The target was the flagellar assembly factor FliW from Fictibacillus.

Target sequence: MKLKTKFHGEIEMEQSNIITFEHGIPGFEEEREFIILPFEDTPFSILQSVKTAELAFVTTDPFMYFKDYDFTLPDSVVEGLEIKEQQDVFVQVIVTLRDELSKSTANLQAPVVINKVNNQGKQVVLNDRNYTPRHELFAEAAAERGV

Starting nanobody, numbered sequentially along its chain: QVQLVESGGGLVQAGGSLRLSCAASGRTSSTNAYGWFRQAQGKEREFVATIYVDIGHTYYTNSVKGRFTISRDDATNTVYLQMNSLKPEDTAIYYCAATTAIGISLVINPLDYDYWGQGTQVTVSS

This is the structural model for those sequences.
């Protein structure tokens, strides 16, 4: 099938690539079908709405940027996504990418969790006080300037 | 590079209505979203509503859902906040804000916004 996208023009996709968010994404509850596309020449990905071409979230693998990032999924999420094994889980976080890259942030409080087996996804809001919607994405580069 | 000027605040009785305006000027072509925030005396600035420019999507804090409507006139580059069924707890300075973030994210934190107006006072009497 053909899909209009925000950053990749019109593309061909398989219906099996569609990730279904049963209740949408918080703040965007009417958007229930997405695909993940590479953001070419960057370490980021795009979570692209199937219905709305202009709706695309910038995402990244949080474990590449935040080595201590770790969380336990609530039992209700595990049951709702039908997760049977940890290896079936794919994790992304939404990035607010700013013109000044040092101000760019990742939402570690609310990872996007996807079951790779059935392509069901959910943005899960964590209760861990260490994680906020706004963690600096490039803090390691800033930290190299010394303490 | 973006200037925001709020207007339309004032004194109103509980249950009444006001319409706030935010005139945006300057380099507005890179603006991804506009937001309204408010700050009551002695409290932190809090999120009220956001409108995303390209998709027209809106998002509201729970306490104003169904009473407040954010909208935008593209021709005049003016953002509005229609406030109906006003309550004394809506009393605050209301600020318009704009962000140039790339892509879509839920921009409800004041730190997500690059540009701010000077604010307009809304006072709701009982």
């Amino acid at each position: 099938m053909k899909l209009k996208t925000k950053f990749h023009g019109e593309i061909e996709m398989e219906q099996s690539n569609i990730i279904t968010f049963e209740h949408g994404i918080p703040g965007f509850e009417e958007e229930r079908e997405f695909i993940i596309l590479p953001f070419e020449d960057t370490p980021f990905s795009i979570l692209q709405s199937v219905k709305t071409a202009e709706l695309a979230f910038v995402t990244t693998d949080p474990f590449m940027y935040f080595k201590d990032y770790d969380f336990t999924l609530p039992d209700s999420v595990v049951e709702g996504l039908e997760i049977k094994e940890q290896q079936d889980v794919f994790v992304q976080v939404i990035v607010t990418l700013r013109d000044e890259l040092s101000k760019s942030t990742a939402n570690l409080q609310a990872p996007v969790v996807i079951n790779k087996v059935n392509n069901q996804g959910k943005q899960v809001v964590l209760n861990d006080r260490n994680y906020t919607p706004r963690h600096e994405l490039f803090a390691e580069a800033a930290a190299e300037r010394g303490v | 590079q973006v200037q925001l000027v709020e207007s339309g605040g004032g004194l109103v009785q509980a249950g009444g209505s006001l319409r706030l305006s935010c005139a945006a000027s300057g380099r507005t072509s890179s603006t991804n979203a506009y937001g309204w925030f408010r700050q009551a005396q002695g409290k932190e600035r809090e999120f009220v509503a956001t409108i995303y420019v390209d998709i027209g999507h809106t998002y509201y804090t729970n306490s104003v859902k169904g009473r407040f409507t954010i909208s935008r006139d593209d021709a005049t580059n003016t953002v509005y906040l229609q406030m109906n069924s006003l309550k004394p707890e809506d009393t605050a300075i209301y600020y318009c804000a704009a962000t140039t973030a790339i892509g879509i994210s839920l921009v409800i934190n004041p730190l997500d916004y690059d540009y701010w107006g000077q604010g307009t006072q809304v006072t709701v009497s009982s």

All structures and outcomes here are a model's predictions about the interface, and none was measured in a laboratory.

## Round 1

The starting design, the first reference, received three CDR3 mutations: G to L at position 103, L to A at 111 and D to L at 114. G103 had grazed target A56 and V58, L111 had packed and hydrogen-bonded against target R134, and D114 had formed a salt bridge with target R98.

The variant was far less likely to bind, by the model, and was dropped. It could not be placed reliably on the target. Crowding at 103 and weaker engagement of both arginines were plausible causes.

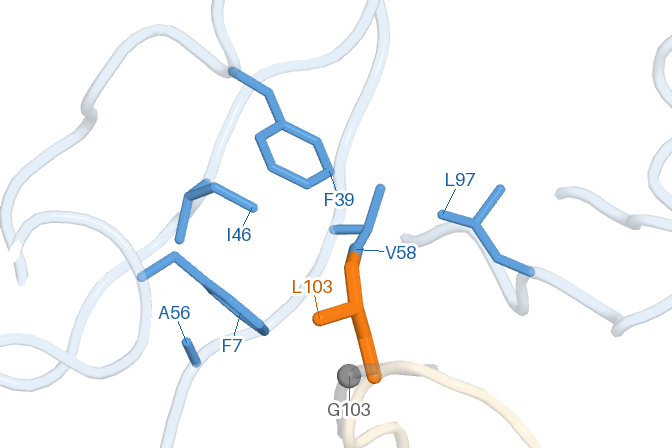
G to L at binder position 103 near target A56, V58 and L97, with the old side chain gray, the new one orange and target residues blue. Only one of the repeated predictions is pictured each time, with dashes for its possible hydrogen bonds; only those that persist from model to model count as bonds in the text.

## Round 2

CDR3 was mutated from L to R at position 106 and D to N at 114. L106 had rested on target G27 and F28, while D114 paired with target R98.

The modelled interface deteriorated sharply, and the reference stood. No dependable pose emerged. Arginine brought charge to a nonpolar contact, and asparagine lacked the charge for a salt bridge; either could have been responsible.

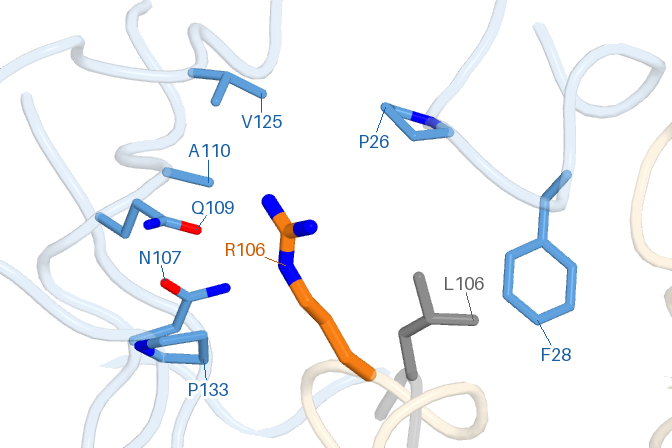
L to R at binder position 106, with target P26, F28 and P133.

## Round 3

This round combined I to M at position 55 in CDR2 with L to I at 106. I55 had packed against target E54 and L55, and L106 against target G27 and F28.

Far inferior by the score, the pair was discarded. Its placement was uncertain. Both mutations preserved hydrophobicity, suggesting that side-chain shape mattered at one or both sites.

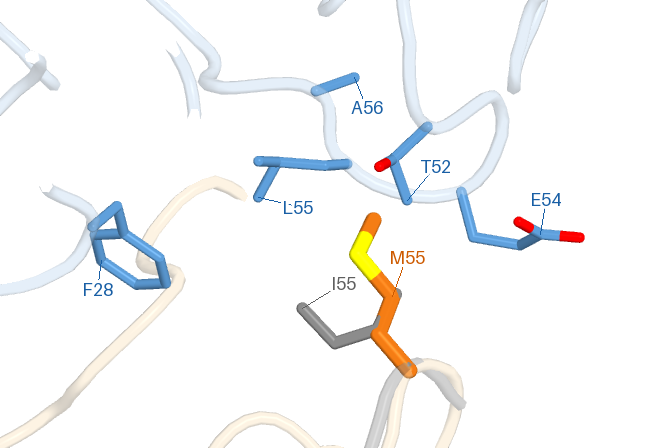
I to M at binder position 55, overlaid on the reference pose beside target E54 and L55.

## Round 4

CDR3 took I to F at position 104, S to G at 105 and N to F at 109. I104 had contacted target F28, L55, A56 and F57, with a backbone hydrogen bond to A56. S105 had hydrogen-bonded to target T96, and N109 had lain against target R134.

The modelled interface improved, and this variant became the reference. F104 now lay on target T96, G105 lightly touched target F28, F57 and I94, and F109 covered target P133 and R134. Binder G103 gained a backbone-to-backbone hydrogen bond with target V58, while the backbones of binder L106 and D112 bonded to target R134 and R98, respectively. Flexible glycine may have let the loop settle differently against the target's strands, although no single mutation could be credited.

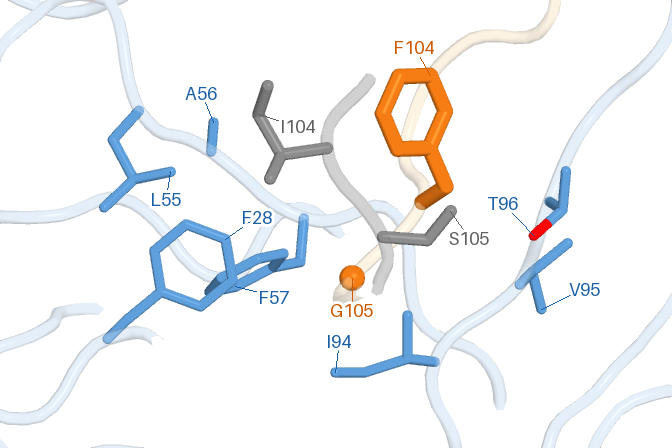
I to F at binder position 104 and S to G at 105, with target F28, A56, F57 and T96.

## Round 5

The mutations were A to G at position 101, G to H at 103 and F to Y at 109. A101 had brushed target T96, L97 and R98, G103 had bonded to the backbone of target V58, and F109 had covered target P133 and R134.

By the model, binding became much less likely, so none was kept. There was no trustworthy pose. As with leucine earlier, a bulky residue at 103 may have obstructed the approach to the target's strand.

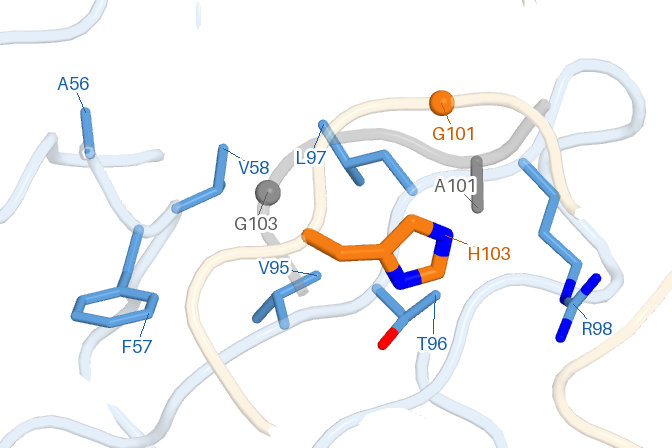
G to H at binder position 103 and A to G at 101, overlaid on the reference pose near target V58, L97 and R98.

## Round 6

CDR3 received T to P at position 100 and V to T at 107. T100 had only skimmed target D99, and V107 target R134.

The variant proved far inferior by the score and was set aside. The model found no convincing arrangement. Such marginal contacts did not explain the loss, though proline may have distorted the loop.

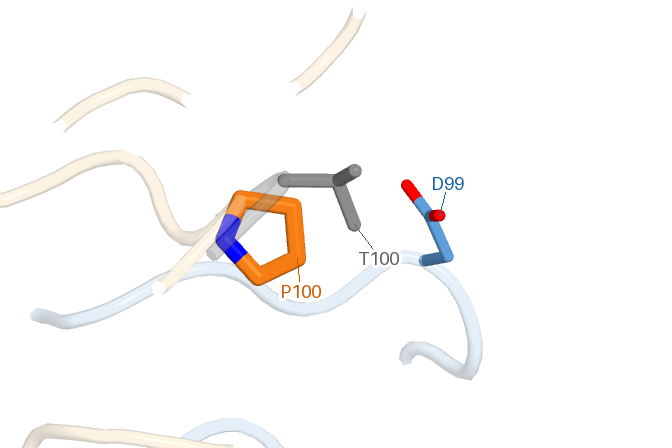
T to P at binder position 100, with target D99.

## Round 7

V to P at position 107 accompanied F to D at 109. V107 had been in faint contact with target R134, and F109 had packed on target P133 and R134.

Predicted binding was essentially unchanged, and the reference was retained. P107 made no steady contact. D109 formed a salt bridge with target R134, and binder T100 gained a hydrogen bond to target D99. However, the backbone bonds from binder L106 and D112 disappeared, as did D112's packing on target R134. Gains and losses may have cancelled.

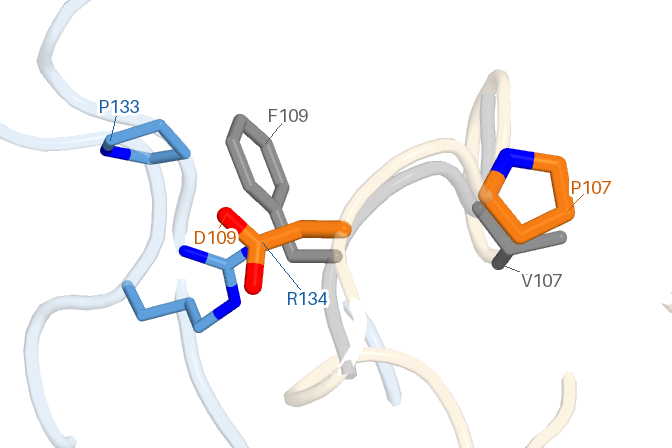
F to D at binder position 109 and V to P at 107, with target P133 and R134.

## Round 8

Y to M at position 59 in CDR2 was paired with D to S at 112 in CDR3. Y59 had lain against target G27. D112 had packed and formed a salt bridge with target R134, while its backbone bonded to target R98.

A large deterioration of the modelled interface followed, and both mutations were abandoned. The binder had no reliable placement. Losing either the flat ring against glycine or the charge beside arginine could have accounted for this.

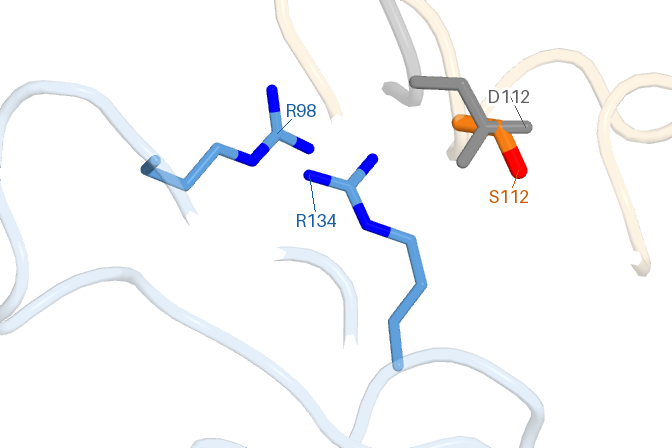
D to S at binder position 112, with target R98 and R134.

## Round 9

The binder was mutated from I to L at position 55 and G to R at 105. I55 had packed on target T52, E54 and L55, and G105 had grazed target F28, F57 and I94.

The model rated this variant far less likely to bind, leaving the reference in place. No pose was well supported. A long, charged side chain at 105 probably suited those hydrophobic neighbours poorly, though altered branching at 55 could also have contributed.

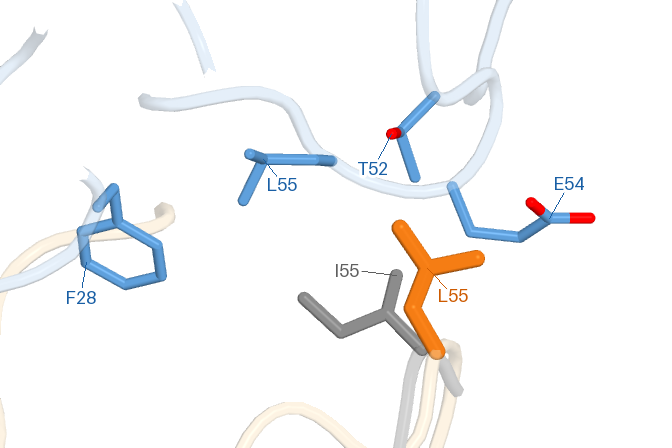
I to L at binder position 55, overlaid on the reference pose with target T52, E54 and L55.

## Round 10

F to D at position 109 was combined with P to E at 110. F109 had rested on target P133 and R134, whereas P110 had no persistent target contact.

This variant was superior by the score and replaced the reference. D109 packed against target R134 and formed a salt bridge, while E110 made no lasting contact. Binder L106 and D112 lost the same interactions as in round 7. Since D109 had brought no gain alongside P107, the partner mutation apparently mattered. E110 may have relaxed the loop or added favorable charge near the target's arginines, but the contacts did not settle this.

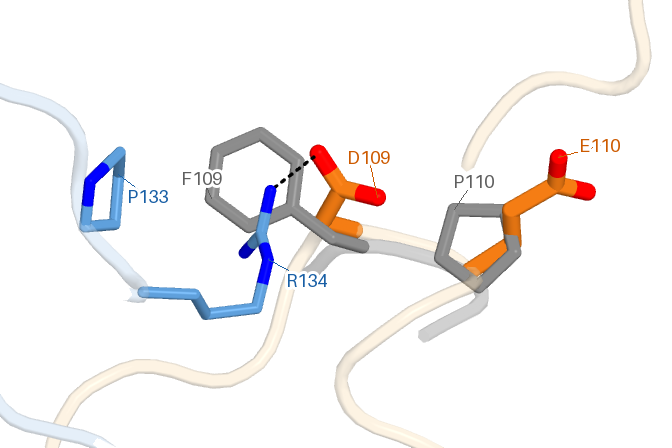
F to D at binder position 109 and P to E at 110, with target P133 and R134.

## Round 11

Next came I to R at position 55 and L to F at 106. I55 had contacted target T52, E54 and L55, and L106 had packed on target G27.

The modelled interface deteriorated greatly, and neither mutation was retained. The pose was unresolved. Arginine might have paired with target E54, yet it fared like methionine and leucine before it. This suggested a preference for isoleucine's shape, although each replacement had come with another mutation.

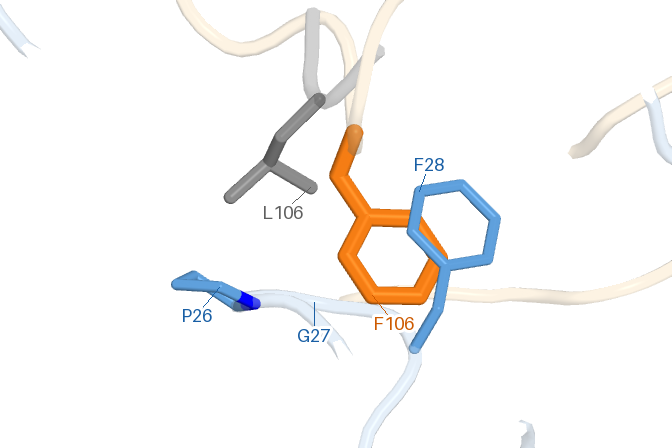
L to F at binder position 106, overlaid on the reference pose with target P26, G27 and F28.

## Round 12

CDR3 took L to T at position 111 and D to E at 114. L111 had packed on target R134 and bonded through its backbone to target R98, the salt-bridge partner of D114.

By the score the variant was level with the reference, which stayed. T111 kept the backbone bond and exchanged packing for a hydrogen bond to target R134. E114 preserved the salt bridge, suggesting that charge mattered more than length there.

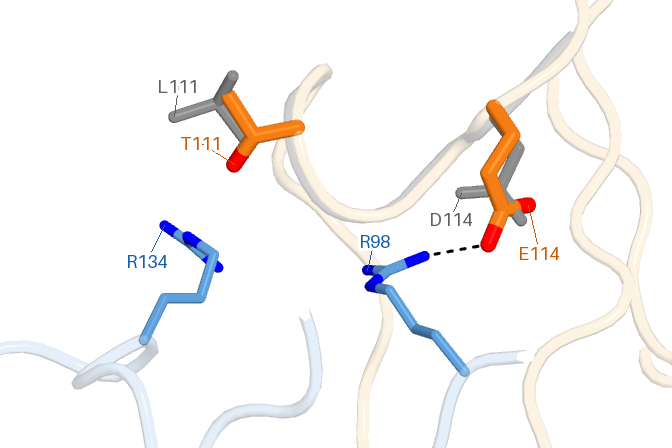
L to T at binder position 111 and D to E at 114, with target R98 and R134.

## Round 13

H to Y at position 57 in CDR2 accompanied D to F at 109. H57 had packed on target F28 and hydrogen-bonded to the backbone of target G27. D109 had paired with target R134.

The result was less likely to bind, by the model, and was not carried forward. Y57 still touched target F28 and gained packing and a hydrogen bond with target E31, but lost the G27 bond. F109 covered target P133 and R134, and the backbone bonds from binder L106 and D112 returned. These gains apparently did not offset the lost hydrogen bond and salt bridge.

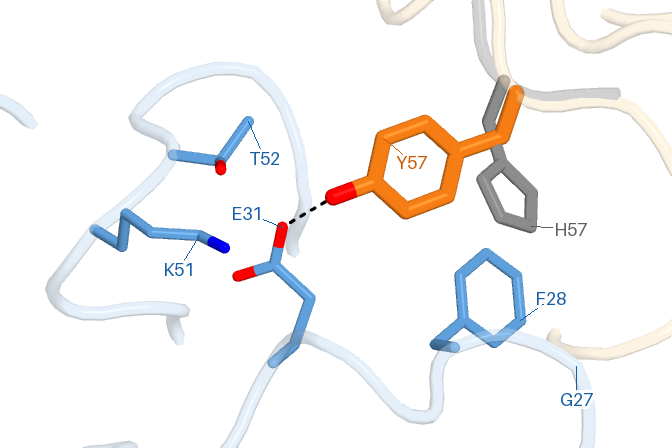
H to Y at binder position 57, with target G27, F28 and E31.

## Round 14

The mutations were L to F at position 106 and D to A at 114. L106 had lain on target G27, and D114 had formed its salt bridge with target R98.

The design came out far inferior by the score and was dropped. F106 still packed on target G27, and binder T100 gained a hydrogen bond to target D99, but A114 made no steady contact. The missing salt bridge was a likely cause, consistent with every neutral replacement at 114. Phenylalanine could not be cleared, having also featured in round 11.

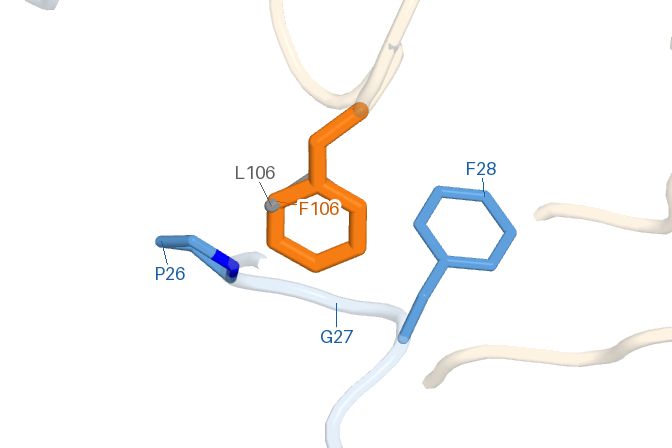
L to F at binder position 106, with target P26, G27 and F28.

## Round 15

F to L at position 104 was tested with D to S at 109. F104 had packed on target T96, and D109 had been paired with target R134.

The modelled interface deteriorated markedly, so the reference was kept. L104 merely brushed target F57 and T96, and binder G103 lost its backbone bond to target V58. S109 touched target R134 without a salt bridge. The larger ring may have helped seat the loop, though the lost charge could also have mattered.

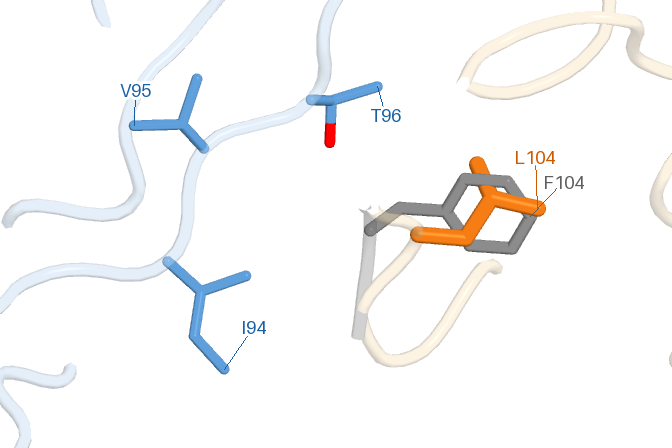
F to L at binder position 104, with target I94, V95 and T96.

## Round 16

CDR3 received T to I at position 99 and I to M at 102. T99 had grazed target R98. I102 had packed on target L97 and shared a backbone hydrogen bond with it.

The model judged this variant more likely to bind, and it became the reference. I99 remained a marginal contact, whereas M102 kept both interactions with target L97 and also reached target F7 and F39. The backbone bond to target R98 passed from binder L111 to D112. Methionine's longer, flexible side chain probably filled this hydrophobic patch better, although it was not tested alone.

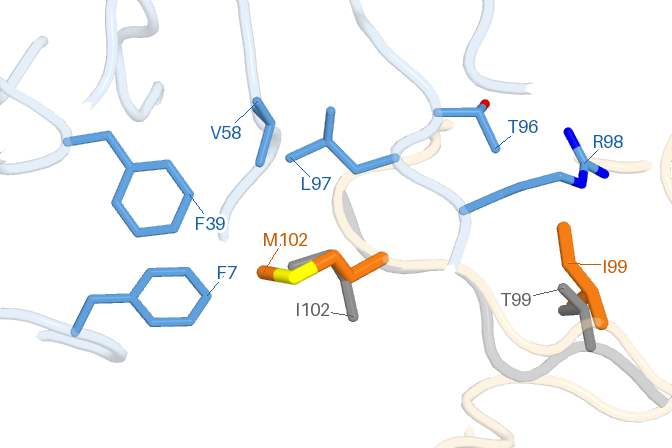
I to M at binder position 102 and T to I at 99, with target F7, F39, L97 and R98.

## What the predictions favored

The best design came from round 16 and carried I99, M102, F104, G105, D109 and E110 as its mutations. It was far superior to the start by the score, with a confidently predicted interface.

Final sequence: QVQLVESGGGLVQAGGSLRLSCAASGRTSSTNAYGWFRQAQGKEREFVATIYVDIGHTYYTNSVKGRFTISRDDATNTVYLQMNSLKPEDTAIYYCAAITAMGFGLVIDELDYDYWGQGTQVTVSS

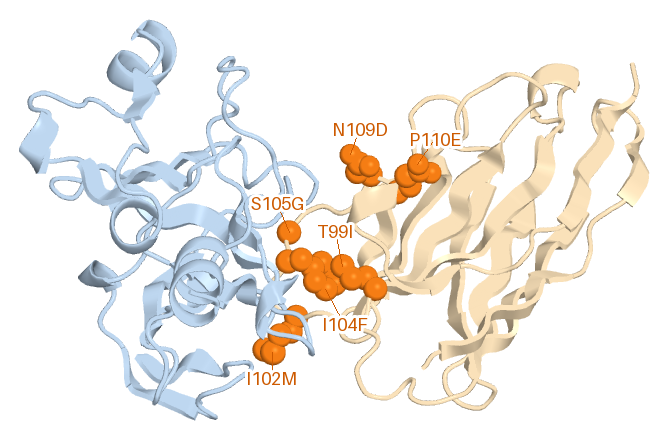
The final complex, with the target pale blue, the binder pale orange and side chains differing from the start as orange spheres.

The predictions favored a CDR3 whose backbone bonded to target L97 and V58 through binder positions 102 and 103. Around these bonds they preferred a long hydrophobic side chain at 102, reaching target F7 and F39, an aromatic ring at 104 against target T96, and glycine at 103 and 105. Acidic binder residues at 109 and 112 suited target R134, and either D or E at 114 suited target R98. Binder position 111 appeared to tolerate L or T.

The favored design also retained binder Y52, H57, Y59 and L106 against the target's G27 and F28 loop, I55 against target E54 and L55, and D54 paired with target K6, despite the like charge of nearby target E54.

The models argued against bulk at binder positions 103 and 105, neutral residues at 112 and 114, and even conservative replacements of I55 or L106. Because every round combined mutations, these preferences remained inferences.